Designing a nanobody against a dioxygenase ferredoxin

The target was the ferredoxin subunit of 3-phenylpropionate/cinnamic acid dioxygenase, a small electron carrier. The binder was a nanobody, numbered here sequentially along its chain rather than by an antibody scheme.

Target sequence: MTAESSSENTRWVRVCAVGDLDDDDAVRLDSRPPVSVFRSNGEYFCVDDTCTHETYSLADGWIENCVVECPLHMAKFCLRTGRPLNPPATTAVGTHPVRIEGGDIHVGLPDSYELKEGARSGTA

Starting nanobody: QVQLQESGGGLVQAGGSLRLSCAASGSTSNILPRGWYRQAPGKEREFVAGITSGGITNYADSVKGRFTISRDNDTVYLQMNSLKPEDTAVYYCAARALVPGPIGLVRAYWGQGTQVTVSS

This is the structural model for those sequences.
Amino acid sequence: MTAESSSENTRWVRVCAVGDLDDDDAVRLDSRPPVSVFRSNGEYFCVDDTCTHETYSLADGWIENCVVECPLHMAKFCLRTGRPLNPPATTAVGTHPVRIEGGDIHVGLPDSYELKEGARSGTA
Amino acid sequence: QVQLQESGGGLVQAGGSLRLSCAASGSTSNILPRGWYRQAPGKEREFVAGITSGGITNYADSVKGRFTISRDNDTVYLQMNSLKPEDTAVYYCAARALVPGPIGLVRAYWGQGTQVTVSS
């Protein structure tokens, strides 16, 4: 008897080279829902890009000590856990695994996340 | 791609005013939020004020009501009124900007800093 059946599969997506990101940088992927990869204190994180308090891109936010702050209402999110650290936000943002392979950053997205064709690397 | 240059720092007596400027050059059309941070000796760098590309402003509680951030084209200003000795710090201009290229990179840029000293 086989002990398991598959749930939703993870699709690994190449983002960029490790050398493309410095501390406090972010890369916004045009997935739906959108996600962003952040580097802070030499660590890499991937979270859903939309602030849960107000619709705003977290990639545009201020980054410090593995925390991103949405500039609209100063809601802070821990990049490691996605959890809000202060009001007004009360709902976490989703987090996704990051893997460094061959000098490139990859993120694991559920199959339910749609990747937009042609955003930065395809035909218009 | 973006260079930031602060000016306007100096020595001022408590209760006085000072206006900092941050000129941006380079690929300035891709700039998103702009802001000011400060760092006093022996302390962690802290957020002071920020302005989004759409003009939304935010302030640290310690400066709210005394400091005003504004933008005119590629220059951002920080008007500092009712200055206190605790405002003494190096003030850094910061920006986040899209980097043109095949990935959606948003990068932080920092100025060199300008010293503000408030004497009692």

The site on the target included an acidic stretch (D20, D22, D24, D25), the strand through A26, V27 and R28, a patch around A59, D60, G61 and W62, and P71, L72 and M74. In the starting design, the nanobody's CDR3 loop lay along the acidic stretch and the strand, its CDR1, framework and CDR3 met at target W62, and its CDR2 covered target P71 and L72.

All structures and binding outcomes here were computed, not measured. Each variant was made from the best design so far and compared with it, and every swap is in the nanobody.

R34→M/R96→K/G104→D/A108→M improved predicted binding. D104 kept glycine's backbone hydrogen bond to target R28 and added a salt bridge to it. M108 reached target W62, which the small alanine had not. K96 held the backbone of target A59 and G61 but lost arginine's bond to D24, while position 34 stayed marginal. The salt bridge and extra packing were plausible gains, though no single swap could be credited. All four were carried forward.

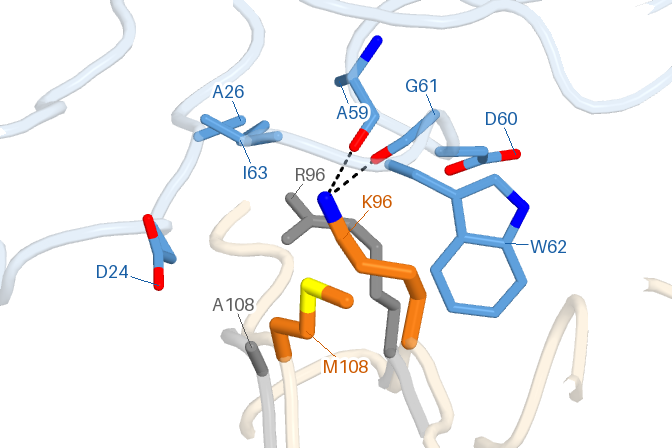
R96→K and A108→M near target D24, A59, G61 and W62, with old side chains in gray, new ones in orange and target residues in blue. In every panel, a dashed line is a polar contact in that particular model; the text follows the consensus of the predictions, so the two can differ.

What N58→S/V106→I did to predicted binding was reduce it. In CDR2, N58 had hydrogen-bonded to the backbone of target P71 and L72, whereas the shorter serine only rested against M74. I106 kept its backbone bond to target A26 but leaned on R28 instead of A59. Either change could have been costly, and both were dropped.

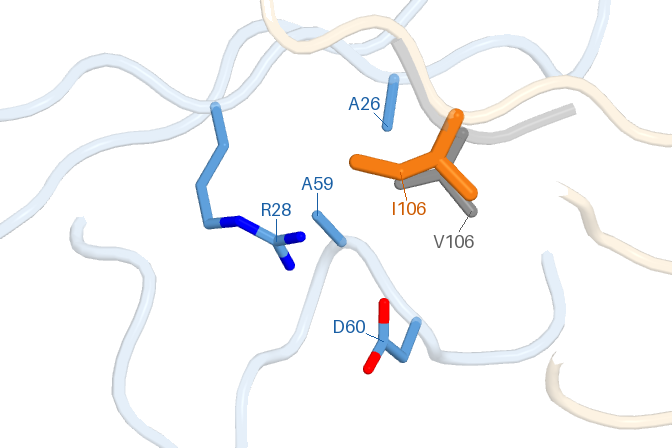
V106→I beside target A26, R28 and A59.

For R107→P, predicted affinity fell sharply. The CDR3 arginine had formed salt bridges with target D22 and D25, and proline only grazed D25. Losing a positive charge beside this acidic stretch was the likely cause, though proline may also have strained the loop.

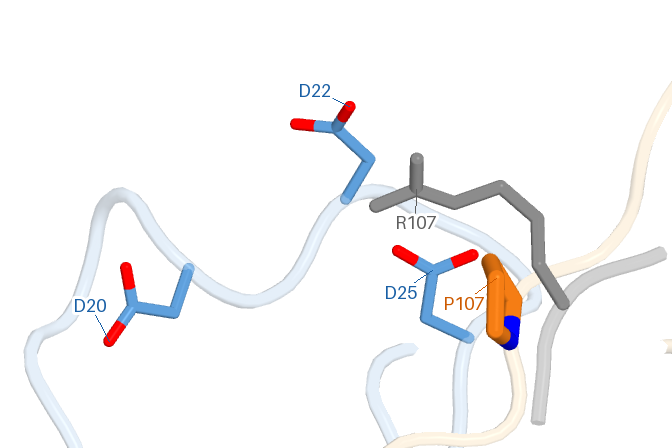
R107→P next to target D20, D22 and D25.

Introducing K96→R raised the nanobody's predicted affinity. The restored arginine hydrogen-bonded to the backbone of target D24 as well as A59 and G61, and nanobody L105 picked up a contact with target L21. Arginine's broad, forked tip can serve more backbone carbonyls than lysine's single amine, which probably explained the gain. This became the best design so far, and it suggested that the earlier four-swap variant had advanced despite its lysine.

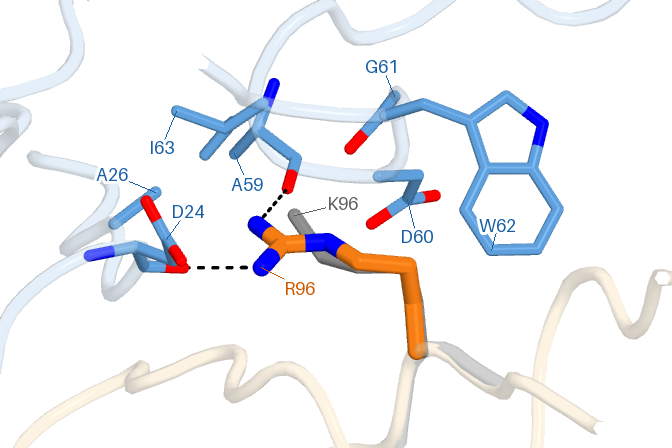
K96→R among target D24, A59, G61 and W62.

R96→K/D104→N weakened binding in the model. Lysine again gave up the bond to target D24. N104 hydrogen-bonded to target R28 and D30 but, being neutral, could not keep the salt bridge. Since lysine was already the poorer choice at 96, the cost of the asparagine, if any, remained unclear. R96 and D104 stayed.

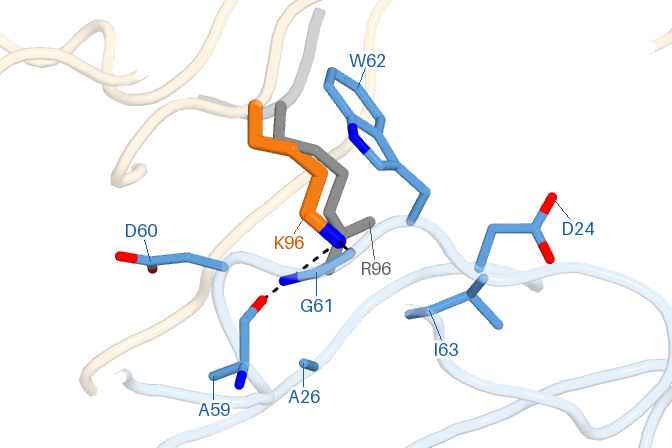
R96→K facing target D24, A59 and G61.

The effect of N58→W/L105→Y was a large drop in predicted binding. W58 reached target W62 and E69 but lost asparagine's bonds to the backbone of P71 and L72. Y105 spread over target C16, D20, L21 and V27, while nanobody I103 lost its contacts with C16 and D20, and R107 its salt bridge to D22. The bulky rings made contacts of their own, apparently at the expense of more useful ones.

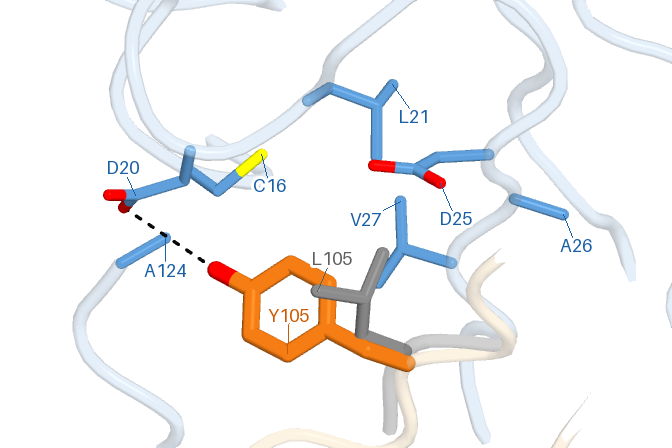
L105→Y near target C16, D20, L21 and V27.

With L32→I, predicted affinity stayed about level. Both side chains rested on target D60, so this CDR1 position seemed indifferent to where the chain branched. Nanobody L105 lost its contact with target L21 at no evident cost. The swap was not kept.

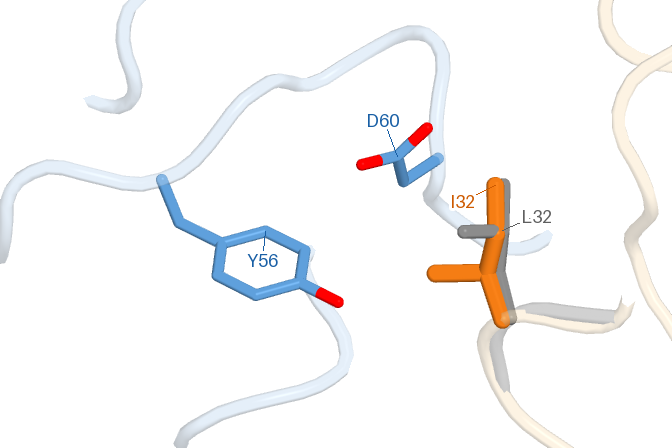
L32→I beside target Y56 and D60.

Putting G35→T into the nanobody greatly lowered its predicted affinity. Glycine had hardly met target W62, and threonine pressed against it directly. Meanwhile nanobody F47 lost its contact with that ring, and R96 its contact with target I63. The glycine probably left room for the tryptophan to settle, and a side chain there got in the way.

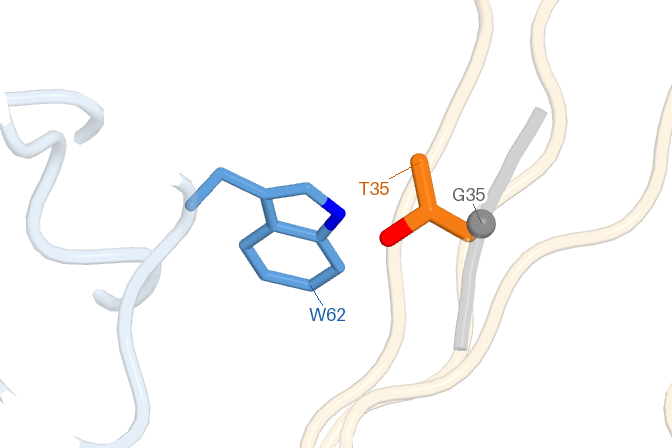
G35→T next to target W62.

T52→H/I103→P/L105→D/V106→I severely weakened predicted binding. The model could not place this variant reliably, so there were no new contacts to read. The original residues had touched target P71 and lined the surface around C16, A26 and V27. Proline may have distorted CDR3, and aspartate may have been repelled by target D25, but neither idea was tested alone.

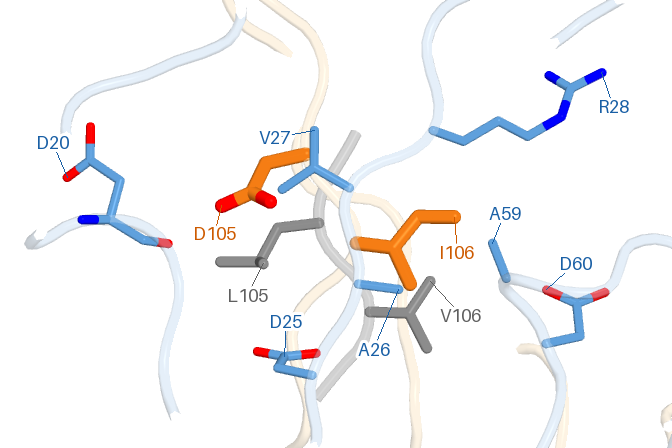
V106→I and L105→D, with target D25, A26, V27 and A59.

What L32→I/P33→A did to predicted binding was improve it. Locally little changed, with I32 still on target D60 and A33 still on W62. In the framework, however, nanobody Y37 gained a hydrogen bond to the backbone of target I63, and E44 gained one to N65. These came with a few lost contacts, including N58's bond to target L72, and brought nanobody E46 near the like-charged target E64. Because L32→I alone had been neutral, P33→A was the likely driver, perhaps by letting the nanobody seat differently. Both swaps were carried forward.

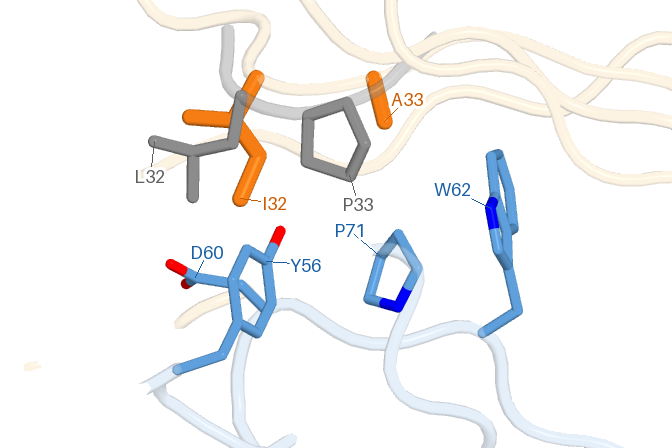
P33→A and L32→I near target D60, W62 and P71.

For I51→Y, predicted affinity was essentially unchanged. This CDR2 position had only the faintest contact with target W62, whichever residue it held. The larger ring seemed to have nothing to engage, and isoleucine stayed.

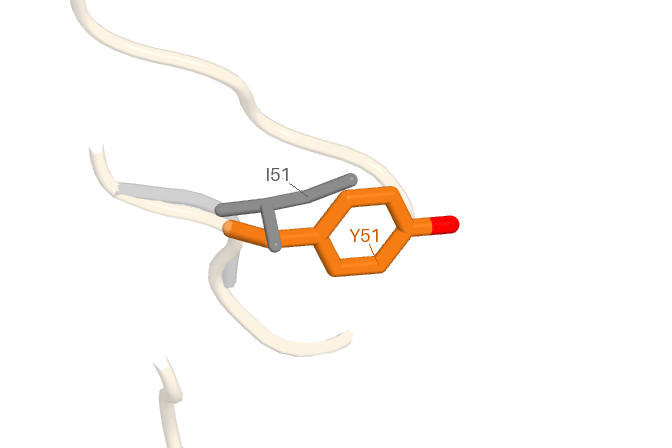
I51→Y, with no target residue close enough to be drawn.

Introducing R96→N/L105→R lowered predicted affinity steeply. The short N96 bonded to target D60, G61 and W62 but no longer to D24 or A59. R105 formed a salt bridge with target D25, yet the pose shifted and the framework bonds to target I63 and N65 gave way to other contacts. Whichever swap did more harm, an extra positive charge by the acidic stretch was not enough to offset it.

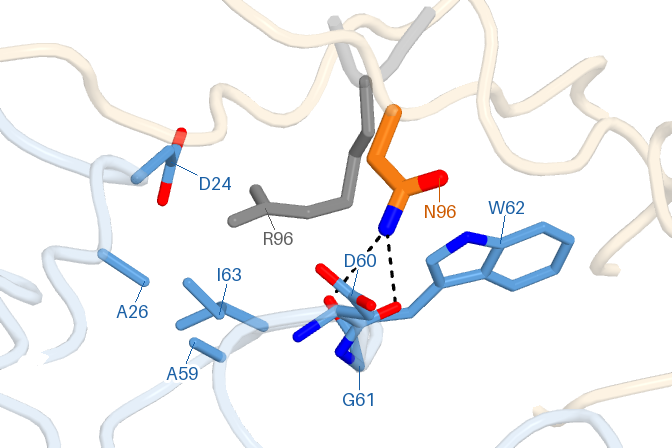
R96→N among target D24, A59, D60, G61 and W62.

G35→Q/Y59→R weakened predicted binding by a wide margin. Q35 pushed against target W62, and nanobody Y37 lost its packing on that ring. Nanobody position 59 only brushed target M74, before and after. The resemblance to the threonine variant pointed to crowding at 35, although the arginine could not be ruled out.

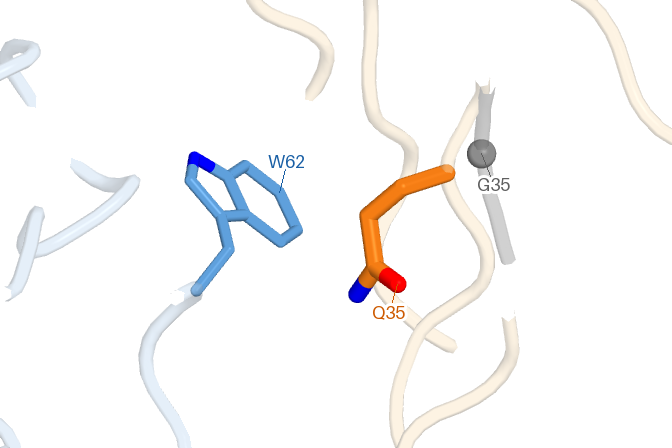
G35→Q beside target W62.

What R107→K did to predicted binding was essentially nothing. Lysine kept the salt bridges to target D22 and D25, losing only a hydrogen bond to the backbone of D20. Set beside the proline result, this suggested that position 107 mainly needed a long, positive side chain, whereas 96 depended on arginine's shape too. The design kept R107.

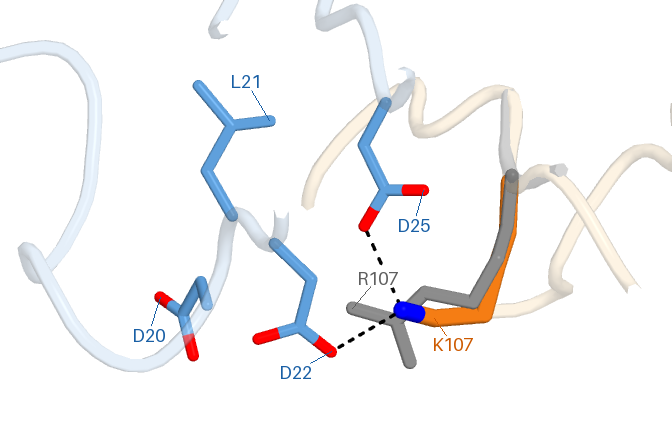
R107→K near target D20, D22 and D25.

For N58→V/R96→V/I103→H/M108→Y, predicted affinity fell a long way. No trustworthy binding arrangement emerged. The valines could not supply the side-chain hydrogen bonds that N58 and R96 had made to the target's backbone, and the other swaps changed residues that had rested on target V27 and W62. The blame could not be divided among them.

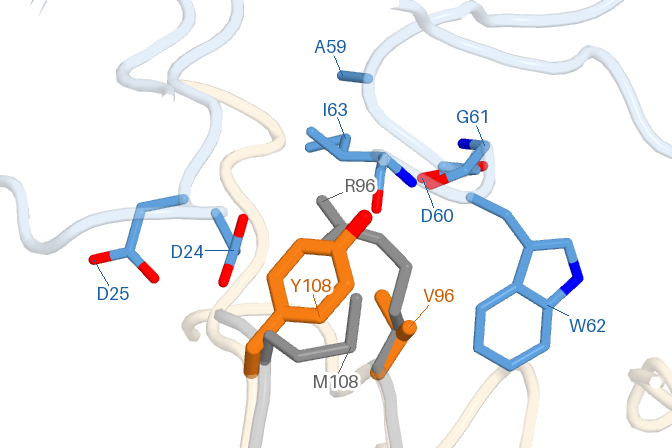
R96→V and M108→Y near target D24, D25 and W62, with the variant laid onto the earlier design's pose.

Bringing in G35→N/N58→Y/D104→T/R107→W greatly lowered predicted affinity. The nanobody adopted a different pose, with N35 bonded to target D60, Y58 on target Y56 and L72, and T104 moved to target D30 and K116. W107 lay on target C16, D20, L21 and V27. The salt bridges from 104 and 107 were gone, and the new contacts apparently made a poor substitute.

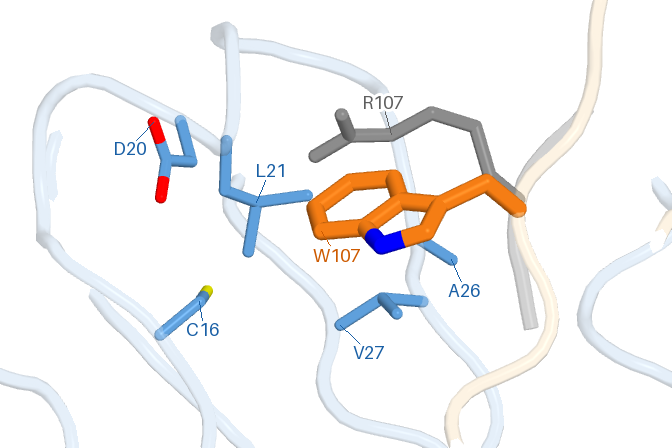
R107→W by target C16, D20, L21 and V27, with the old binder laid onto the new pose.

Y59→F had no appreciable effect on predicted binding. Both rings sat at the fringe of the interface, scarcely reaching target M74, so the hydroxyl probably had little to do there. Tyrosine was retained.

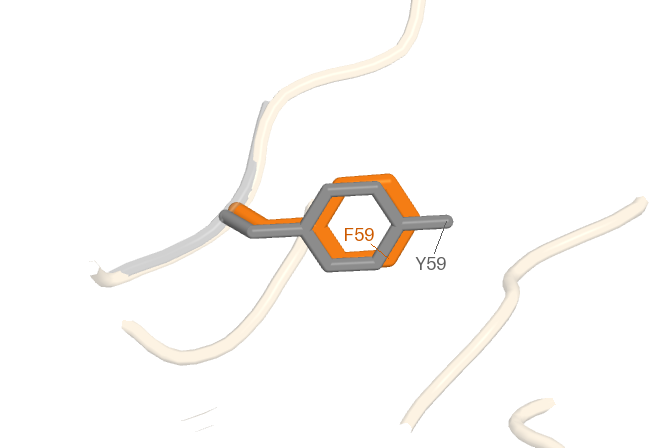
Y59→F, with no target residue near enough to be shown.

The effect of G35→N/N58→G/Y59→F/R96→S was to reduce predicted binding drastically. G58 and S96 lost the hydrogen bonds their predecessors had made to the target's backbone, all four positions were left with only glancing contacts, and nanobody A33 came off target W62. Y59→F had been harmless alone, so the loss probably lay among the other three.

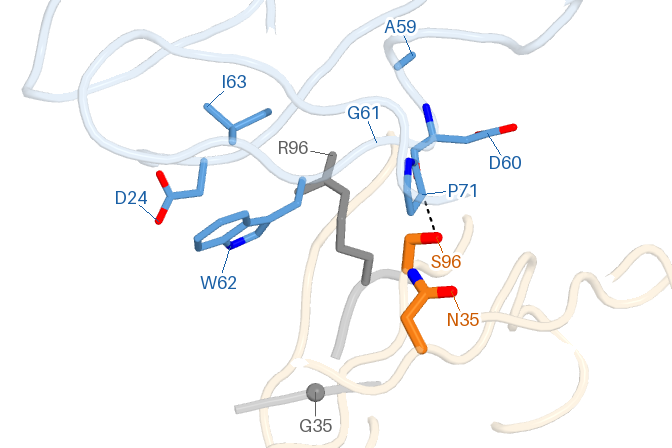
R96→S and G35→N, with target D24, D60, W62 and P71.

The best design overall was therefore the one produced by L32→I/P33→A. It differed from the start by L32→I/P33→A/R34→M/G104→D/A108→M, was predicted to bind far better, and had a confidently modelled interface.

Final nanobody: QVQLQESGGGLVQAGGSLRLSCAASGSTSNIIAMGWYRQAPGKEREFVAGITSGGITNYADSVKGRFTISRDNDTVYLQMNSLKPEDTAVYYCAARALVPGPIDLVRMYWGQGTQVTVSS

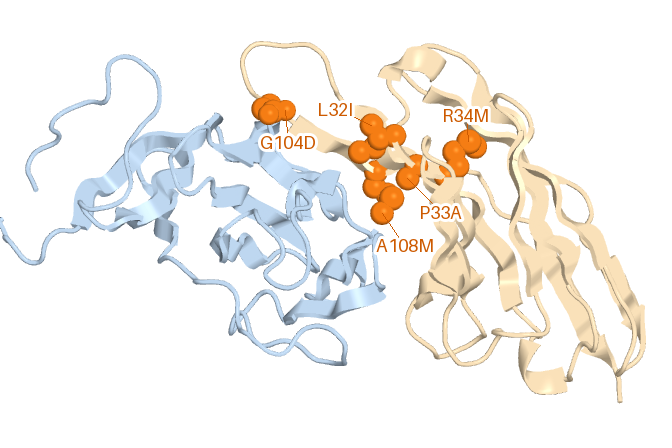
The whole final complex, with the target in pale blue, the nanobody in pale orange and the side chains that differ from the start as orange spheres.

The predictions favored a binder that met this target's acidic face with two well-placed positive charges in CDR3. Nanobody position 96 did best as arginine, bonding to the backbone of target D24, A59 and G61, while 107 could be arginine or lysine, pairing with target D22 and D25. Between them, D104 and V106 made backbone bonds to the target strand, with D104 also countering target R28, and the nonpolar I103 and L105 rested alongside. The individual worth of these four residues was not isolated.

Around target W62, the predictions favored space and gentle packing: glycine at nanobody position 35 and alanine over proline at 33, with Y37, F47 and M108 against the ring. In CDR2 they favored keeping N58 on the backbone of target P71. Every variant that replaced it did worse, though each carried other swaps too. Nanobody positions 32, 51 and 59 tolerated the single swaps tried but gained nothing from them.

The changes to avoid, by these predictions, were adding a side chain at 35, shortening 96, removing the charge at 107, and bringing in bulky aromatics at the cost of existing hydrogen bonds and salt bridges.